The starting design is a nanobody modelled against a cyclase/dehydrase from Gammaproteobacteria, with its binding loops lying across the target's strands and a neighbouring helix. The target sequence may be a single domain of that protein. All structures and outcomes here are computed, with no affinity measurements behind them.

Target: MRTISHSTSLRAEPDRVFELLSHVPNFVDLCDHVEHIERLGDDCYRWTIRAAGMRMGFDVEVCSAIAPEHFAWRSIRGIHNRGSYRLTPDGEGHTRVDFELEYKLNPILDAAVRRVAQSLVERVSGQLMDRAQQRLDAQAPRA

Starting nanobody: QVQLQESGGGLVQAGGSLRLSCAASGNSFSDYFVGWYRQAPGKEREFVAAILATGATVYADSVKGRFTISRDNAKNTVYLQMNSLKPEDTAVYYCASAFGMYWGQGTQVTVSS

Folding the sequences together gives this model.
């Protein structure tokens, strides 16, 4: 099991950050590597991602959604994974986002793709947070 | 969706060769990770070989130098050439894509001593 985690700060209140990040279809627009998300049920989604010349898939079930502070999922098919976002106020209209992802590949495949996976997660996390901030800025009240 | 069908299994004497095929129908799988797995009776399914969309190949240590994985994108087919077969290679061989999202039905390979 490999664990990836990072923290960032977004300029918006926690309830707005939670609304953005807990609506799973939003991720198609937040990350270029997300090719498609299909809703299978109320809390279940099929993800298709493309990275490093590979198309990969997994089905996830939302297992916790406690607005505005916590959102978590676990895989039910495909790449074994689970993860969460934890949101806390970060002062002056900012929200700290603590992201955690665990995943497991066959040991031979993990060794073959390790360098690619690490670099990919770093780029995806940066792009996702940049676009999340842009979208939150665009939706901010103007009065 | 993607449907996978294996073929080419059978009975062969030790030292012999077989070529397995994994044909896809539906969406093209040229951009997918495609792997071969095998399962002997009473054992867990184990990884055998994979070919990445880039063309790079990965093999389990137990089959390196004896098995070769290849891909024909025009036919939506992945091949596993199995040479120098040993009785311990006896198993049901499965084709899989998308890191286990799609699986074939399996094809039996039996290697007699």
């Amino acid at each position: 099991m490999r664990t990836i985690s990072h923290s960032t700060s977004l300029r918006a209140e926690p309830d707005r950050v939670f609304e953005l990040l807990s609506h799973v279809p939003n991720f198609v627009d937040l990350c270029d590597h997300v090719e498609h998300i299909e809703r299978l049920g109320d809390d279940c989604y099929r993800w298709t991602i493309r990275a490093a010349g590979m198309r990969m898939g997994f089905d996830v079930e939302v297992c916790s959604a406690i607005a505005p502070e916590h959102f978590a999922w676990r895989s039910i098919r495909g790449i074994h994974n689970r993860g969460s976002y934890r949101l806390t106020p970060d002062g002056e209209g900012h929200t700290r986002v603590d992201f955690e992802l665990e995943y497991k590949l066959n040991p031979i495949l993990d060794a073959a793709v390790r360098r690619v996976a690490q670099s990919l997660v770093e780029r995806v996390s940066g792009q996702l947070m940049d676009r999340a901030q842009q979208r939150l800025d665009a939706q901010a009240p103007r009065a | 969706q993607v449907q996978l069908q294996e073929s080419g299994g059978g009975l062969v004497q030790a030292g012999g060769s077989l070529r397995l095929s994994c044909a896809a129908s539906g969406n093209s799988f040229s951009d997918y990770f495609v792997g071969w797995y095998r399962q002997a009776p009473g054992k867990e399914r184990e990884f055998v070989a994979a070919i990445l969309a880039t063309g790079a190949t990965v093999y389990a240590d137990s089959v390196k130098g004896r098995f070769t994985i290849s891909r024909d994108n025009a036919k939506n087919t992945v091949y596993l050439q199995m040479n120098s077969l040993k009785p311990e290679d006896t198993a049901v061989y499965y084709c899989a894509s998308a890191f286990g999202m799609y699986w074939g039905q399996g094809t039996q390979v039996t290697v007699s001593s």

Numbering runs sequentially along each chain, without an antibody scheme. In the binder's CDR1, Asp31 forms a salt bridge with target Arg50 and pairs backbones with target Arg55, which also touches binder Tyr32. Phe33 of the same loop rests on target Leu109. The binder's Leu52 and Ala53 cover target Met54, while its Phe47 and Val58 meet target Ile108. In CDR3, Phe99 lies among the target's Met54, Met56, Ile79, Leu105 and Leu109, and Met101 stretches over the strands, making a backbone hydrogen bond to target Arg77. All mutations are in the binder.

Problem. What follows from changing tyrosine 32 to arginine and phenylalanine 33 to leucine in CDR1, with phenylalanine 99 to methionine in CDR3?

Solution. The variant ranks lower than the start and cannot be placed reliably on the target. It gives up the aromatic rings that met target Arg55, Leu109 and the hydrophobic patch around Met56, and may bring a positive charge near Arg55. Any of these could be responsible.

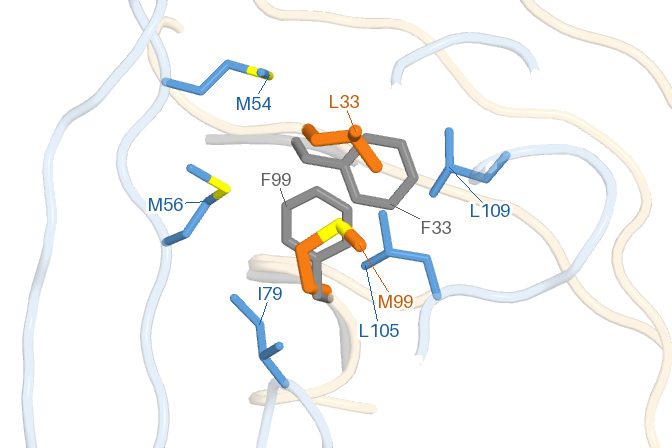
Phenylalanine 99 to methionine and phenylalanine 33 to leucine near target Met54, Met56, Ile79 and Leu109, with old side chains gray, new ones orange and target residues blue. In every panel, a dashed line is a polar contact in that particular model; only those that persist from model to model count as bonds in the text.

Problem. How does the start respond to valine 58 to isoleucine in CDR2, plus phenylalanine 99 to threonine and glycine 100 to glutamine in CDR3?

Solution. The combination is predicted to be harmful, and its pose is uncertain. Binder Val58 originally touches target Ile108, and Gly100 grazes target Gly78. Small, polar threonine seems an unlikely substitute for Phe99 among hydrophobic side chains, though its effect is not isolated.

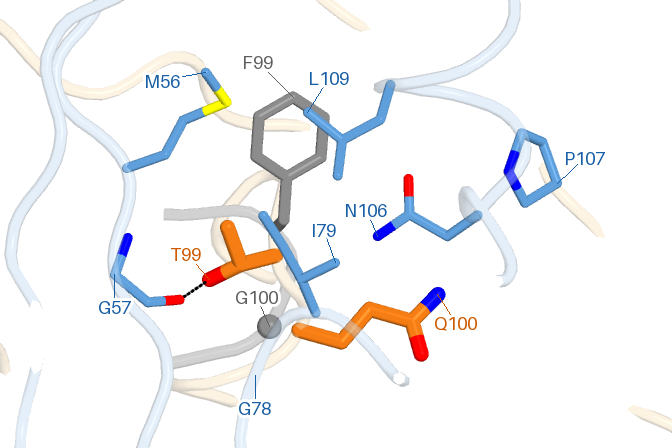
Phenylalanine 99 to threonine and glycine 100 to glutamine, with target Met56, Gly78, Ile79 and Leu109.

Problem. What does phenylalanine 99 to valine do by itself?

Solution. It gives a poorer predicted binder, again without a dependable pose. Valine is hydrophobic but short, so in the starting arrangement it probably cannot span the patch from target Met54 to Leu109 as the ring does.

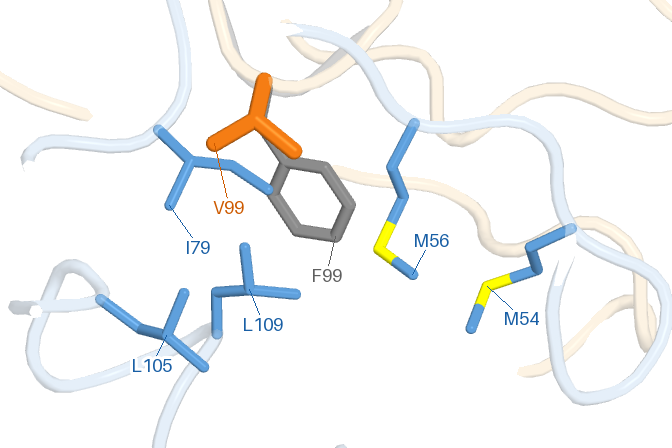
Phenylalanine 99 to valine beside target Met54, Met56, Ile79, Leu105 and Leu109.

Problem. How does alanine 98 to glutamate, in CDR3, compare with the start?

Solution. It is predicted to be neutral. Alanine only brushes target Arg55 and Gly57, whereas glutamate lies against Arg55. The charges are complementary, but no salt bridge appears.

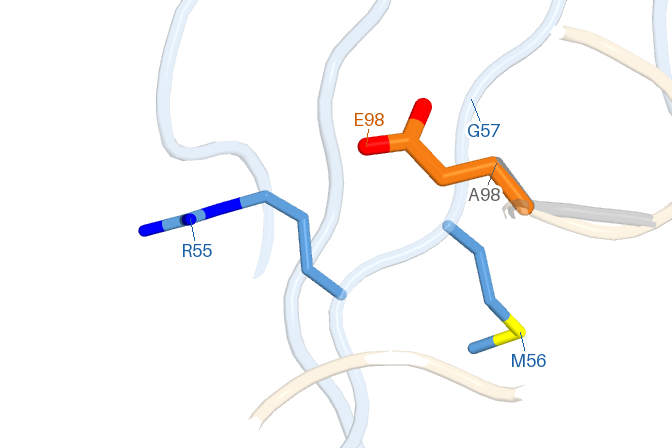
Alanine 98 to glutamate near target Arg55, Met56 and Gly57.

Problem. What about tyrosine 32 to glutamate, in CDR1?

Solution. The ranking hardly moves. Glutamate keeps the tyrosine's contact with target Arg55 and adds a salt bridge to it. The attraction may merely offset the lost ring and the cost of drawing charged groups out of water.

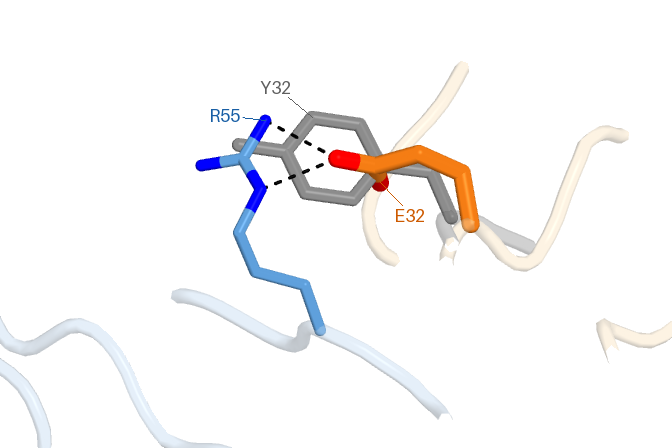
Tyrosine 32 to glutamate beside target Arg55.

Problem. What is the effect of tyrosine 59 to asparagine, in CDR2?

Solution. This mutation is predicted to be harmless, with no gain either. Both side chains make only glancing contact with target Ile108, suggesting a peripheral position. The start remains the best design so far.

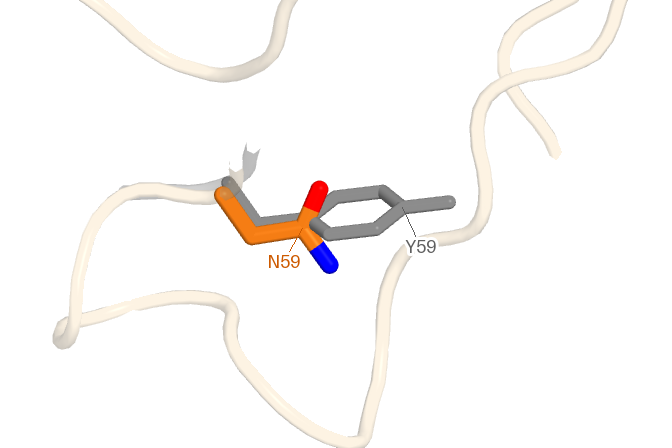
Tyrosine 59 to asparagine, with no target residue near enough to be drawn.

Problem. How do serine 28 to arginine and aspartate 31 to glutamate in CDR1 fare alongside phenylalanine 99 to arginine?

Solution. Together they are predicted to be deleterious, and the model finds no convincing placement. Binder Ser28 was at the edge of target Arg55, and Asp31 paired with target Arg50. Adding arginines near a basic surface and within a hydrophobic patch is a plausible cause, but lengthening the acid could also matter.

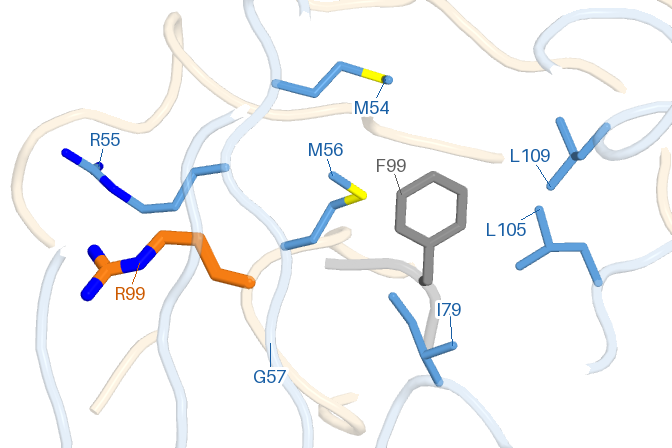
Phenylalanine 99 to arginine, with the variant laid onto the earlier design's pose, near target Met54, Met56, Ile79 and Leu109.

Problem. What happens with phenylalanine 33 to proline, in CDR1?

Solution. The variant ranks far higher and becomes the best design so far. Phenylalanine leaned on target Leu109, while proline sits against target Met54. Its compact ring offers a nonpolar surface and restricts the backbone, which may steady the stretch that pairs with target Arg55. Removing bulk could also let the helix settle more comfortably.

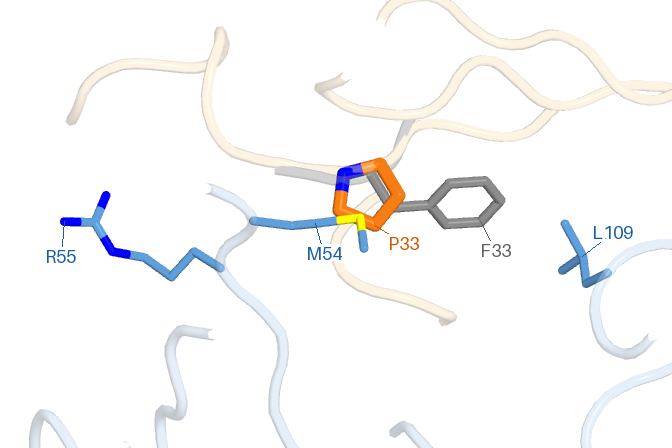
Phenylalanine 33 to proline, with target Met54, Arg55 and Leu109.

Problem. With Pro33 in place, what comes of alanine 98 to glycine, phenylalanine 99 to valine and methionine 101 to leucine, all in CDR3?

Solution. This is a better predicted binder, and all three mutations are carried forward. Gly98 gains a backbone hydrogen bond with target Gly57, which alanine barely reached. Val99 keeps target Met56 and Ile79 but trades Leu109 for Ile108. Leu101 covers less than methionine, yet retains target Arg46, Gly57 and Phe58 and the bond to Arg77.

The contacts along the helix shift too. Binder Pro33 and Ala50 now meet target Ile108 as Val58 leaves it, and binder Phe47 exchanges target Asn106 for Pro107. Smaller side chains may allow a closer fit, but no single mutation can take the credit. Since Val99 alone lowered the starting design's rank, its value evidently depends on its neighbours.

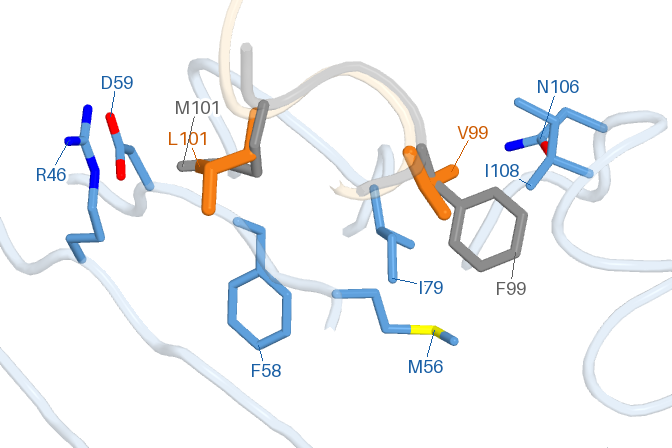
Methionine 101 to leucine and phenylalanine 99 to valine, with target Arg46, Met56, Phe58, Ile79 and Ile108.

Problem. How does this design take tyrosine 32 to isoleucine in CDR1, with alanine 50 to threonine and leucine 52 to isoleucine in CDR2?

Solution. It ranks far lower, with no trustworthy pose. Previously, Tyr32 met target Arg55, Ala50 met target Ile108, and Leu52 lay against target Met54, Ala111 and Ala112. Each replacement branches right next to the backbone and might crowd a close fit, though the culprit cannot be identified.

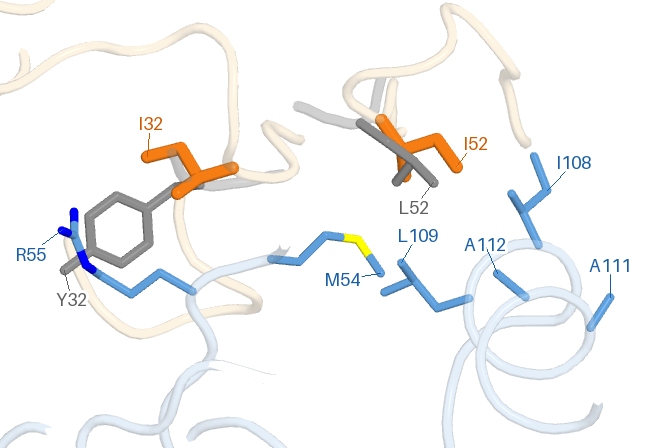
Leucine 52 to isoleucine and tyrosine 32 to isoleucine, with target Met54, Arg55, Ile108, Ala111 and Ala112.

Problem. What does glycine 35 to phenylalanine, at the end of CDR1, do to the best design so far?

Solution. It is predicted to be harmful. Glycine has no consistent target contact, and the ring reaches target Asn106, Ile108 and Leu109. However, binder Pro33 and Ala50 lose target Ile108, and Phe47 loses target Pro107. Binder Val58 returns to Ile108 and Val99 picks up Leu109, suggesting that the added bulk displaces the helix from a more favorable position.

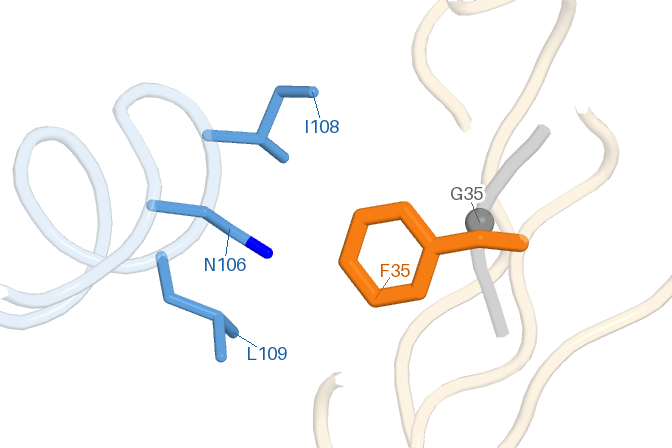
Glycine 35 to phenylalanine beside target Asn106, Ile108 and Leu109.

Problem. And valine 99 to tryptophan, in CDR3?

Solution. The result is a much poorer predicted binder. Tryptophan keeps target Met56 and Ile79, even bonding to the Ile79 backbone, but contacts Leu109 instead of Ile108. The binder's Pro33, Phe47 and Ala50 lose the same helix contacts as in the preceding variant. The large ring probably takes up room that target Ile108 needs.

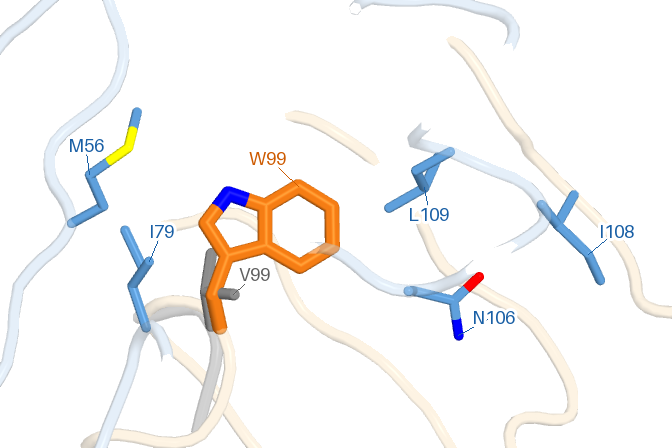
Valine 99 to tryptophan among target Met56, Ile79, Ile108 and Leu109.

Problem. What is predicted for serine 28 to threonine and proline 33 to phenylalanine in CDR1, with alanine 56 to serine in CDR2?

Solution. The set is predicted to be strongly deleterious. Neither Thr28 nor Ser56 holds a target contact. Phe33 touches target Met54 and bonds to the Arg55 backbone, but swaps Ile108 for Leu109, while binder Ala50 loses target Ile108 and Phe47 loses target Pro107. Position 33 is the likeliest cause, given the large gain from the opposite mutation alone.

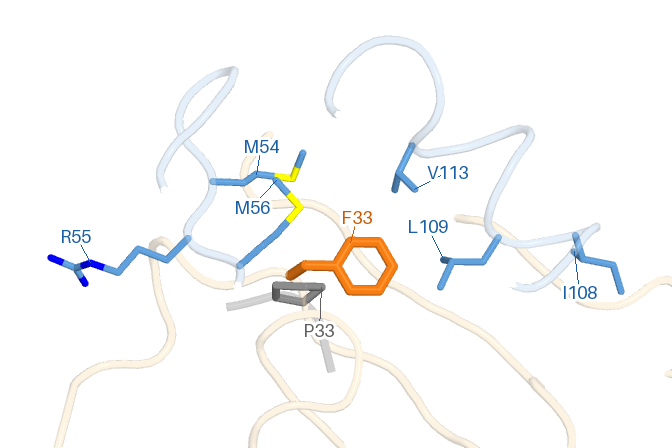
Proline 33 to phenylalanine, with target Met54, Arg55, Ile108 and Leu109.

Problem. Where does a variant rank that combines tyrosine 32 to phenylalanine in CDR1 with valine 99 to phenylalanine and tyrosine 102 to asparagine in CDR3?

Solution. It ranks lower than the best design so far. Phe32 adds target Met56 to its Arg55 contact, and position 102 still only skims target Arg46. Phe99 reaches target Leu109 and Val113 but leaves Ile108, as do binder Pro33 and Ala50. The resemblance to the tryptophan variant points to bulk at 99, although the other mutations may contribute.

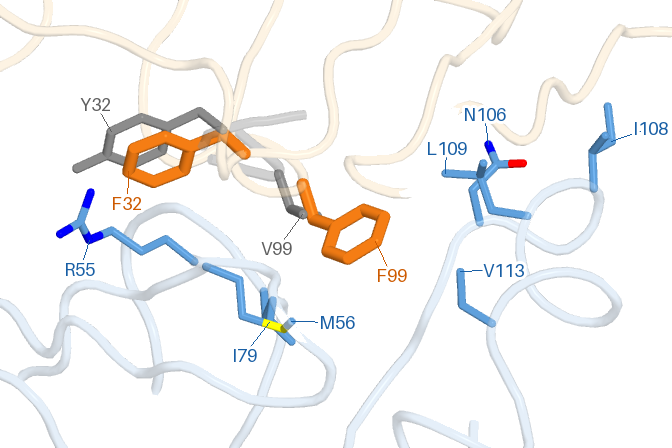
Valine 99 to phenylalanine and tyrosine 32 to phenylalanine, with target Arg55, Met56, Ile79, Ile108 and Leu109.

Problem. How does threonine 54 to aspartate, in CDR2, affect the best design so far?

Solution. It is predicted to be beneficial and is kept. Threonine has no lasting contact with the target, whereas aspartate forms a salt bridge with Arg115 on the target's helix. The gain probably comes from adding a charge pair without sacrificing existing packing.

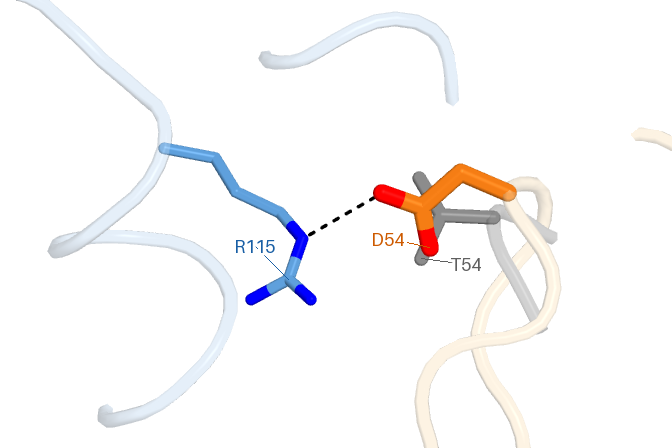
Threonine 54 to aspartate beside target Arg115.

Problem. With Asp54 included, what does glycine 100 to aspartate do in CDR3?

Solution. The variant ranks about level and is not kept. Aspartate preserves the backbone bond with target Gly78 and adds a hydrogen bond to target Asn106. Binder Leu101 gains target Gly78, but Val99 loses target Ile108, so the changes may cancel.

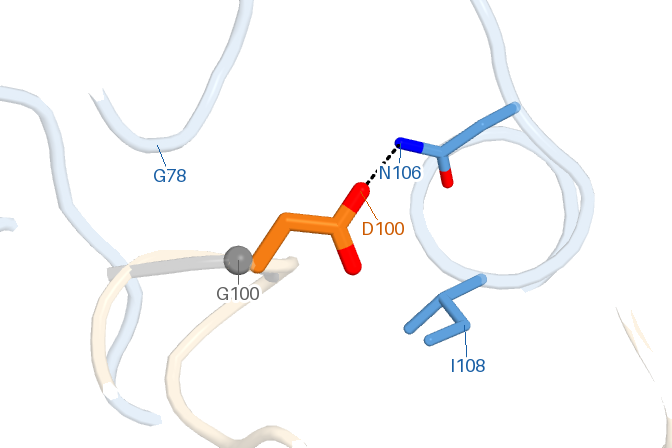
Glycine 100 to aspartate near target Gly78, Asn106 and Ile108.

Problem. What results from aspartate 31 to tryptophan in CDR1, with leucine 101 to proline and tyrosine 102 to histidine in CDR3?

Solution. The variant falls far lower in rank, and its placement is unresolved. Tryptophan cannot replace the salt bridges that Asp31 now makes with target Arg50 and Arg55. Proline lacks a backbone NH and could disrupt the bond from position 101 to target Arg77. Tyr102 has little contact to lose, so the other mutations are likelier, though unproven, causes.

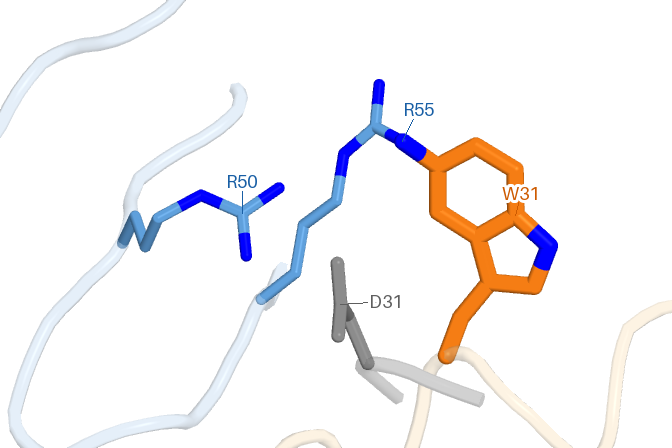
Aspartate 31 to tryptophan beside target Arg50 and Arg55.

The best design overall carries phenylalanine 33 to proline, threonine 54 to aspartate, alanine 98 to glycine, phenylalanine 99 to valine and methionine 101 to leucine. It ranks far higher than the start, and its modelled interface is moderately confident.

Final nanobody: QVQLQESGGGLVQAGGSLRLSCAASGNSFSDYPVGWYRQAPGKEREFVAAILADGATVYADSVKGRFTISRDNAKNTVYLQMNSLKPEDTAVYYCASGVGLYWGQGTQVTVSS

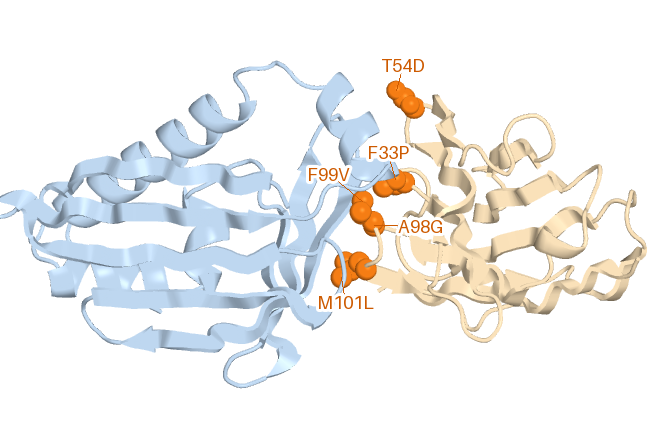
The whole final complex, with the target pale blue, the binder pale orange and side chains that differ from the start as orange spheres.

Against this target, the predictions favor a compact nonpolar surface bordered by acids. Binder Pro33 has the clearest individual support, and joins Ala50, Phe47 and Val99 around target Ile108, while Leu52 and Ala53 cover target Met54. Gly98, Val99 and Leu101 are favored as a set, in a CDR3 whose backbone bonds to target Gly57, Arg77, Gly78 and Ile79. Aspartates at binder positions 31 and 54 suit the target's Arg50, Arg55 and Arg115, whereas extra acids at 32, 98 or 100 bring no predicted gain.

The predictions argue against aromatic bulk at binder positions 33 and 35, and at 99 once the compact arrangement is in place. They also disfavor shrinking Phe99 in an otherwise unchanged starting design. Small side chains appear to work here together, leaving room for the target's Ile108 to settle among them.